Mutating a minibinder against a DUF4404 protein

The target was a DUF4404 domain-containing protein from a Chthoniobacterales bacterium; the sequence used may be a single domain of it.

Target sequence: MRSIRRTEARSPTTMIEDRIEVIESTLVQAQNIPGDRKAELLKLVAELRSEVRKLAETHRDEASSIASFAEVSAHEVSRSQKNTQLAETALHGLHLSVQGLEESHPVIVGIVNRFATALSNMGL

The site was mostly helical. It ran from the target's Asp61 to Gln99, with Arg19 alongside, and mixed polar and charged side chains with the hydrophobic Phe69, Val72, Leu86 and Leu96. The starting binder, 88 residues long, met it with helices 2 and 3.

Starting binder: MSAKERFKEALRRALERAGVPEREAELLIAYVDPLLDEYERERGSGSSGEARFYLDRAVEAVKDFMKAVGNPTEEQLREVDEAERAYA

Predicted starting complex, target first:
């Protein structure tokens, strides 16, 4: 049973971290992703988690947006029947999620771009 | 006008009223549109859990974008929820 004390009310940052855990779980459970591709994606999710946590300290809404768009992408790469339009949509969402961060936060932009490239190489 | 097009119009208006520039609002609506298509397809096939996923992700994307790019009031965020209820 989960217990939350009054002074430890859930924060937007905790919700973002919960979202990253859902992304990771979605990829771990996916049966259609070859093991080496899955390992690559999970490594990128670990890097994303680290950078999103840092971003959330100063740019919480942007961090939330990145996590939200990434969840759609994880869902689409994990579905057994791909939808070409949704796959392209998911990749566009990832690029949209980091728009405006290119100069100020190049590390997280790089990770999101590598995540998108990995997804694209898998037919997403 | 279809229910989806009425919903998209309401979402576009909410983004603009929250101060999201027109170009960015159009890009986000273009992102949301395929999610809503999939919502309707999944709903029509009886896959209510999957349909809920796509609708929730579309609404969340709009609200997150309003907060990240715009400056929404709580009322403006609530209008998105009201539009969703009218659509769903």
């Amino acid at each position: 049973m989960r217990s939350i004390r009054r002074t430890e009310a859930r924060s937007p940052t905790t919700m973002i971290e919960d979202r990253i855990e859902v992304i990771e779980s979605t990829l771990v459970q996916a049966q259609n992703i070859p093991g080496d591709r899955k390992a690559e994606l999970l490594k990128l999710v670990a890097e994303l988690r680290s950078e999103v946590r840092k971003l959330a300290e100063t740019h919480r809404d942007e961090a939330s947006s990145i996590a939200s768009f990434a969840e759609v992408s994880a869902h689409e790469v994990s579905r057994s029947q791909k939808n070409t339009q949704l796959a392209e949509t998911a990749l566009h969402g990832l690029h949209l999620s980091v728009q405006g961060l290119e100069e100020s936060h190049p590390v997280i932009v790089g990770i999101v771009n590598r995540f998108a490239t990995a997804l694209s190489n898998m037919g997403l | 006008m279809s229910a989806k097009e009425r919903f998209k119009e309401a979402l576009r208006r909410a983004l603009e009223r929250a101060g999201v520039p027109e170009r960015e609002a159009e890009l986000l609506i273009a992102y949301v549109d395929p999610l809503l298509d999939e919502y309707e397809r999944e709903r029509g096939s009886g896959s209510s859990g999957e349909a809920r996923f796509y609708l929730d992700r579309a609404v969340e994307a709009v609200k997150d974008f309003m907060k990240a790019v715009g400056n929404p009031t709580e009322e403006q965020l609530r209008e998105v929820d009201e539009a969703e209820r009218a659509y769903a």

All structures and binding outcomes here were computed, and none was measured. Each mutant was built on, and compared with, the best design so far, called the incumbent. Mutations always refer to the binder.

1. E50Y+F65I ranked far worse than the starting design. On helix 3, Glu50 had hydrogen-bonded to the target's His75, while Phe65 only grazed target Leu96. The mutant had no reliable pose, so neither mutation could be singled out.

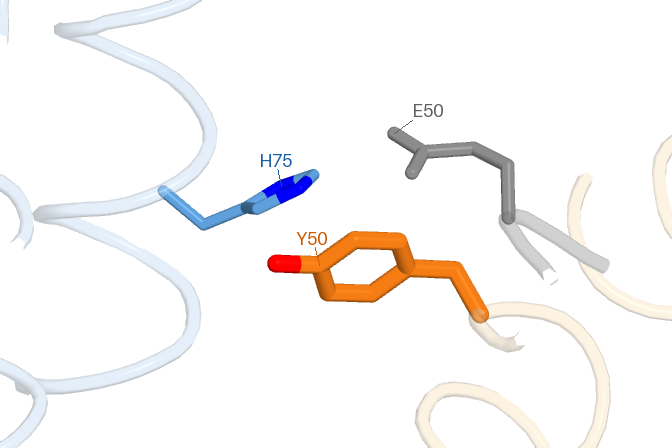
E50Y near target His75, with the old side chain gray, the new one orange and target residues blue. These views use one predicted model apiece and draw its polar contacts as dashes; the text follows the consensus of the predictions, so the two can differ.

2. P34K+R41K left the ranking about where it was. On helix 2, Pro34 had rested against the target's Gln85 and Thr89; lysine hydrogen-bonded to Gln85 and exchanged Thr89 for Leu86. Arg41 had sat near the like-charged target Arg79, whereas Lys41 made no lasting contact. These trades brought no net gain, and the starting design stayed.

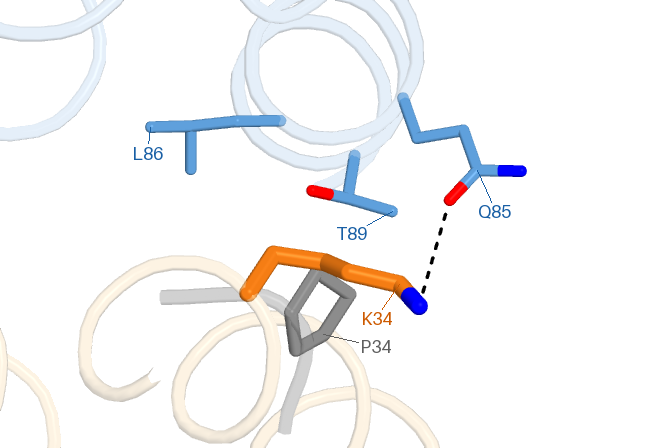
P34K with target Gln85, Leu86 and Thr89.

3. P34L ranked better and became the incumbent. Leucine kept proline's contacts with the target's Gln85 and Thr89 and added Leu86. Nearby, binder Tyr31 left Gly93 and gained Leu86 and Ala90, and binder Leu35 reached Val72. The larger hydrophobic side chain probably covered this patch more fully, and removing a proline may also have steadied the helix.

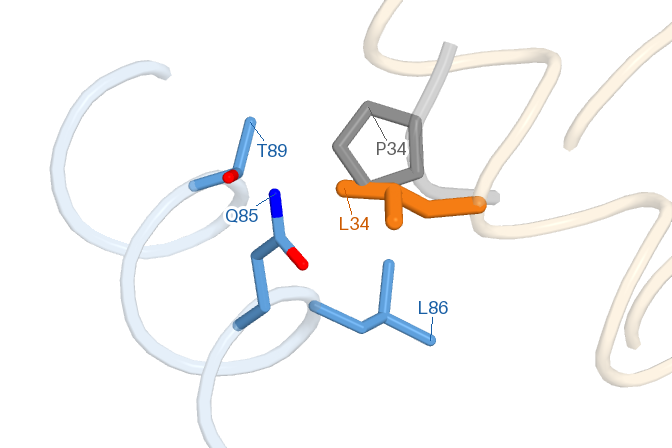
P34L with target Gln85, Leu86 and Thr89.

4. With R41Q+E60K, the design ranked worse. Position 41 had no persistent contact before or after. Glu60, on helix 3, had formed a salt bridge with the target's Arg19 and a hydrogen bond to Ser68. Lysine bonded to Ser64 instead and put a positive charge beside Arg19, which was the likelier cause of the decline.

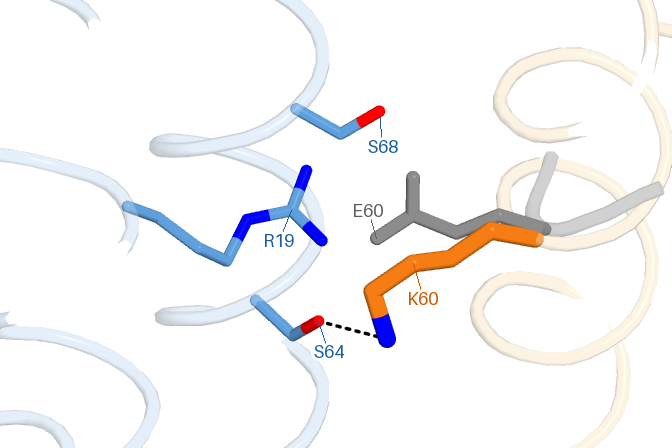
E60K with target Arg19, Ser64 and Ser68.

5. E42D+K67I ranked level with the incumbent and was not kept. The shorter Asp42 lost the salt bridge that Glu42 had made with the target's Arg79, suggesting that this bridge was dispensable. Isoleucine at 67, like lysine, only brushed target Asp61.

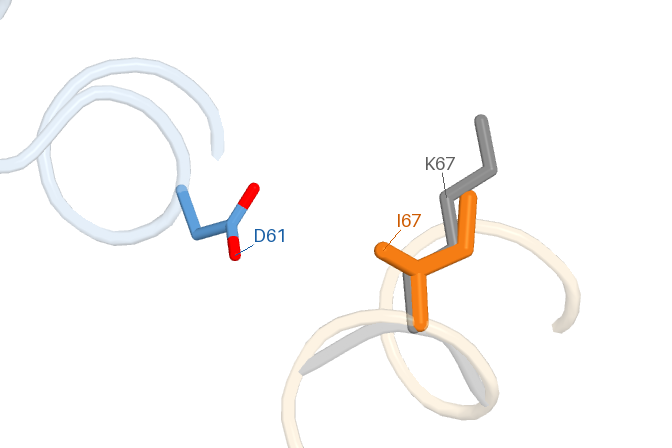
K67I near target Asp61, with the old binder laid onto the new pose.

6. F53T+R57L ranked far worse, and no dependable complex was predicted. On helix 3, Phe53 had lain against the target's Glu71, Val72 and His75, and Arg57 against Val72, close to the like-charged Arg19. Any relief of that repulsion may have been outweighed by shrinking two side chains over Val72.

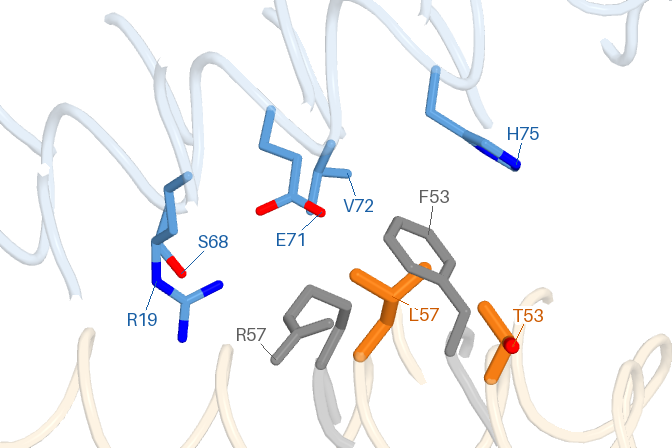
F53T and R57L with target Arg19, Ser68, Glu71, Val72 and His75.

7. Y31V+L34H also ranked far worse. Tyr31 had spanned the target's Phe69, Leu86, Thr89 and Ala90; valine reached His92 but let go of Leu86 and Ala90. His34 hydrogen-bonded to Gln85 and likewise gave up Leu86. Thinner hydrophobic packing around Leu86 was a plausible cause, though its division between the mutations was unknown.

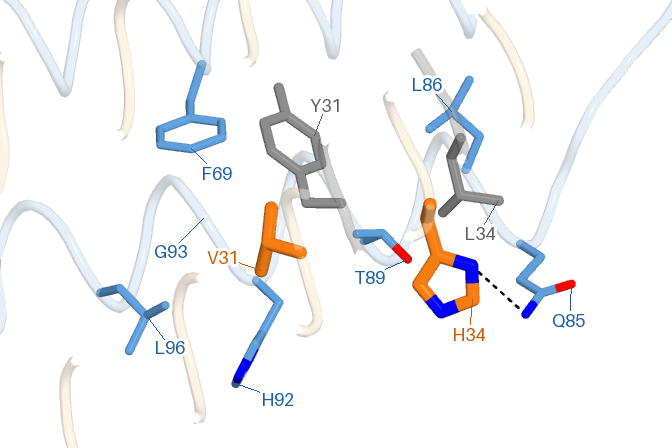
Y31V and L34H with target Phe69, Gln85, Leu86, Thr89, His92, Gly93 and Leu96.

8. The ranking was worse for L35F+F53Y. Phe35 touched the same target residues as leucine, Val72 and Leu86. Tyr53 gained a hydrogen bond to Glu71 but slipped off Val72. Binder Tyr31 also lost Leu86, and binder Glu38 exchanged Asn83 for Leu86, so the added bulk may have disturbed the neighbors' fit.

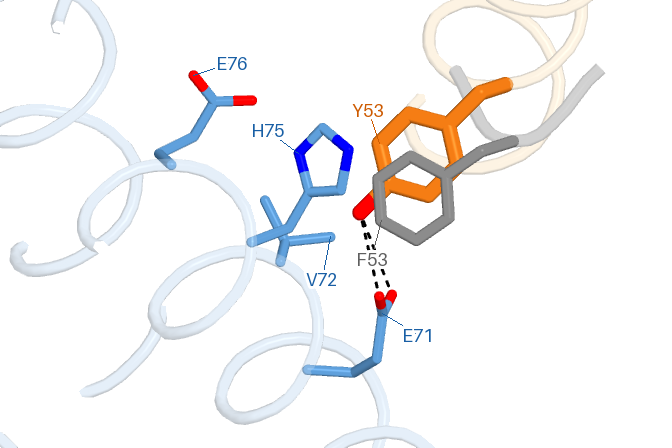
F53Y with target Glu71, Val72, His75 and Glu76.

9. L27F+K67R ranked better and replaced the incumbent. Leu27, on helix 2, had held no stable contact in the previous incumbent, whereas phenylalanine settled against the target's Phe69, Thr89, His92, Gly93 and Leu96. Glycine's lack of a side chain probably left room for the ring. Binder Phe65 now met Phe69 too. Arg67 stayed at the fringe of Asp61, so the contacts pointed to Phe27, although the two mutations came together.

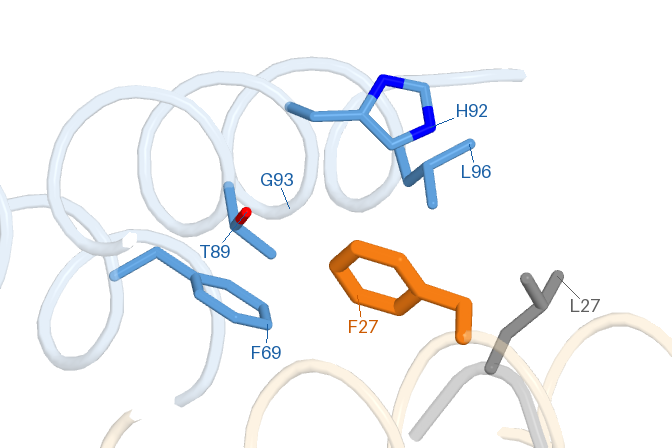
L27F with target Phe69, Thr89, His92, Gly93 and Leu96.

10. D64E+R67M made no real difference to the ranking and was dropped. On helix 3, the longer Glu64 kept aspartate's hydrogen bond to the target's Ser64, and added one to Ser68 and a salt bridge with Arg19. Met67 hardly met Asp61. The new polar bonds may only have repaid the cost of displacing water.

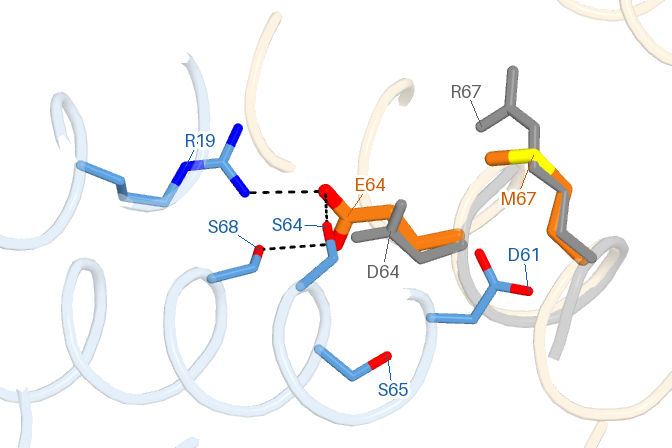
D64E and R67M with target Arg19, Asp61, Ser64, Ser65 and Ser68.

11. Y54S+D64E ranked far worse and yielded no trustworthy pose. Tyr54, on helix 3, had packed against the target's His75, Glu76 and Leu86 and hydrogen-bonded to Glu76 and Arg79, a span too great for serine. Since Glu64 had been tolerated in mutant 10, losing the tyrosine was the probable cause.

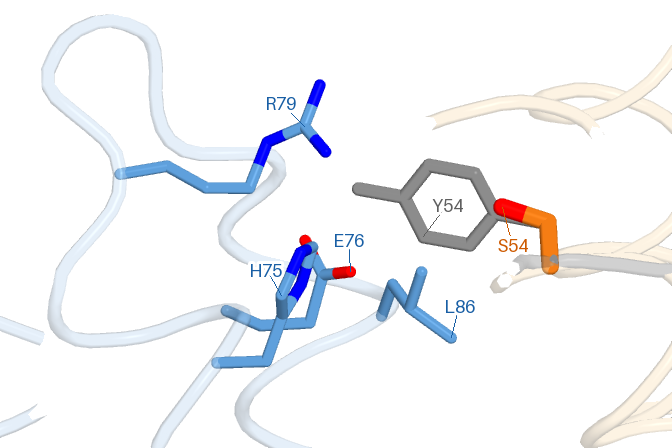
Y54S with target His75, Glu76, Arg79 and Leu86.

12. For F27L+F53S the ranking was again far worse, with the pose unresolved. The mutant removed one ring from the target's surface around Gly93 and another from Glu71, Val72 and His75. Earlier designs had docked with Leu27, which cast more suspicion on Ser53.

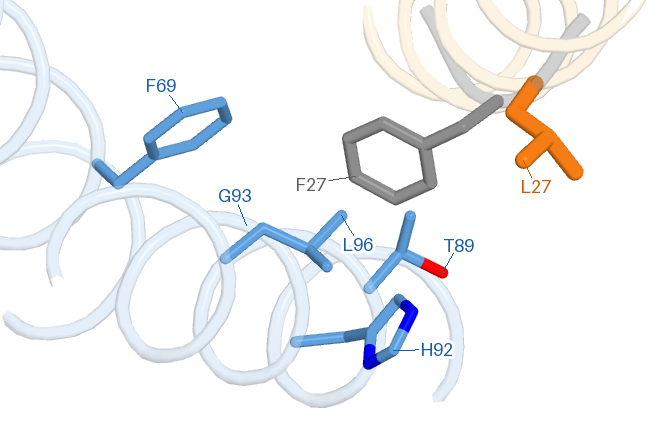
F27L with target Phe69, Thr89, His92, Gly93 and Leu96, the mutant laid onto the earlier design's pose.

13. F27M alone ranked worse. Methionine merely skimmed the target's Leu96, abandoning the rest of phenylalanine's patch, and binder Phe65 lost Phe69. This isolated the value of Phe27 and suggested that a flexible hydrophobic chain could not replace its broad, flat ring.

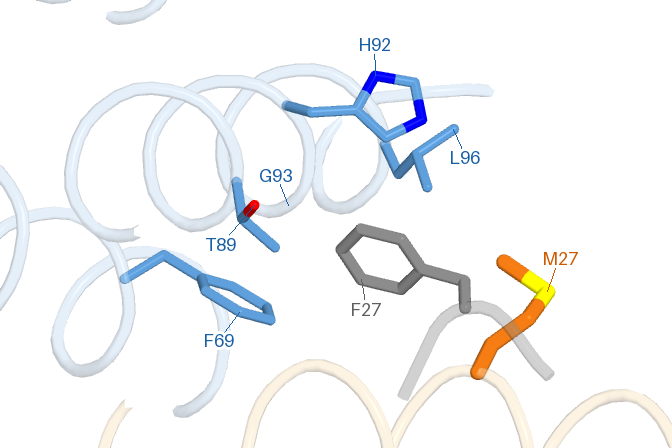
F27M with target Phe69, Thr89, His92, Gly93 and Leu96.

14. E50K+F53L ranked far worse, leaving no credible pose. Both original residues had engaged the target's His75, Glu50 by a hydrogen bond and Phe53 by packing. Leucine may have been a poor substitute for the ring, or lysine unwelcome on the side near target Arg79; the mutant could not distinguish these.

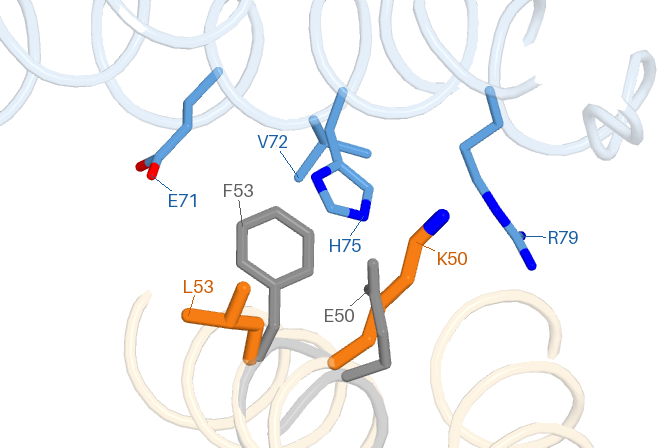
F53L and E50K with target Glu71, Val72, His75 and Arg79, the mutant laid onto the earlier design's pose.

15. V32A+D64N ranked better and took over as incumbent. Position 32, on helix 2, had no regular target contact in either form. Asn64 replaced aspartate's hydrogen bond to the target's Ser64 with packing against Ser64 and Ser65, and binder Glu60 gained packing on Ser68. These small shifts did not clearly explain the gain. Removing a charge near the target's Asp61 and Glu62 may have helped, as may alanine's preference for helices.

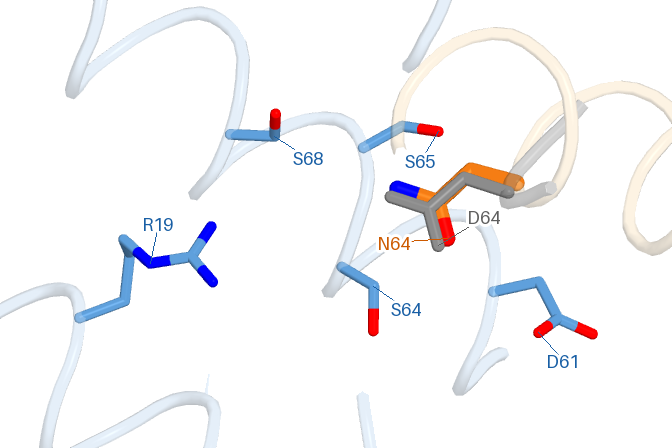
D64N with target Arg19, Asp61, Ser64, Ser65 and Ser68.

16. E50I+F53H ranked about the same, so the incumbent stood. Ile50 gave up the hydrogen bond to the target's His75. His53 lost Val72 but still packed against Glu71 and His75, and hydrogen-bonded to Glu71. Binder Arg57 gained a salt bridge with Glu71, and binder Leu35 returned to Val72, perhaps offsetting the losses.

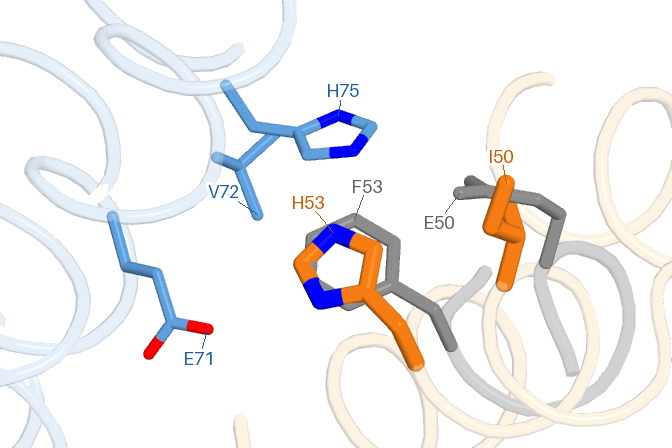
F53H and E50I with target Glu71, Val72 and His75.

17. E42D+F53W neither raised nor lowered the ranking appreciably, and was set aside. Asp42 again lost the bridge to the target's Arg79. Trp53 preserved packing on Glu71, Val72 and His75 and added a hydrogen bond to Glu71, while binder Tyr54 lost its bond to His75. The site appeared to accept a larger ring without rewarding it.

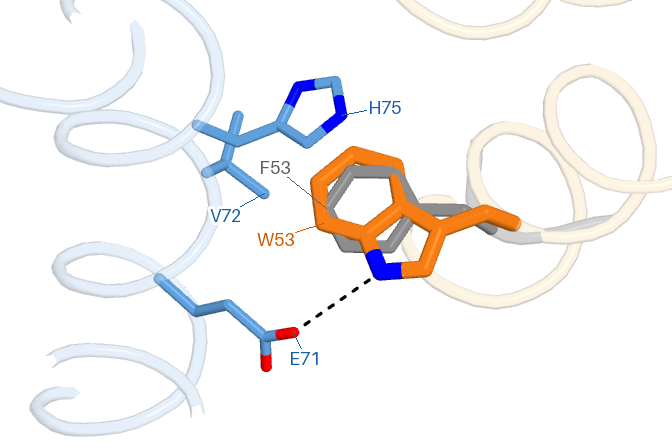
F53W with target Glu71, Val72 and His75.

The best design was mutant 15, carrying L27F+V32A+P34L+D64N+K67R. It ranked far better than the start, and its interface was predicted with confidence.

Final binder: MSAKERFKEALRRALERAGVPEREAEFLIAYADLLLDEYERERGSGSSGEARFYLDRAVEAVKNFMRAVGNPTEEQLREVDEAERAYA

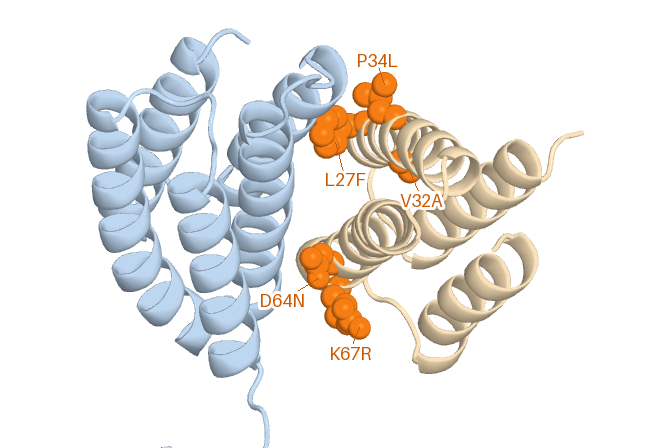
The final complex, with the target pale blue, the binder pale orange and side chains that differ from the start as orange spheres.

On helix 2, the predictions favored broad hydrophobic cover of the target's Phe69 and its stretch from Gln85 to Leu96. This meant phenylalanine at binder position 27, over Gly93, and leucine at 34, with Tyr31 and Leu35 also meeting target Leu86. Methionine at 27 ranked worse, as did the pairing of a smaller residue at 31 with histidine at 34.

On helix 3, they favored Tyr54, reaching the target's His75, Glu76, Arg79 and Leu86, and an aromatic ring at 53 against Glu71 and His75. Histidine and tryptophan were tolerated at 53, though tyrosine with Phe35 ranked worse. Every mutant with a nonaromatic residue at 53 or 54 lost its pose, although each carried a second mutation.

Around this core, the predictions favored an acid at binder position 60 facing target Arg19, and neutral Asn64 together with Ala32. Positions 41, 42 and 67 appeared permissive, and extra polar bonds did not reliably improve the ranking. The changes to avoid were those that thinned the aromatic and hydrophobic packing or turned Glu60 into a positive charge beside Arg19.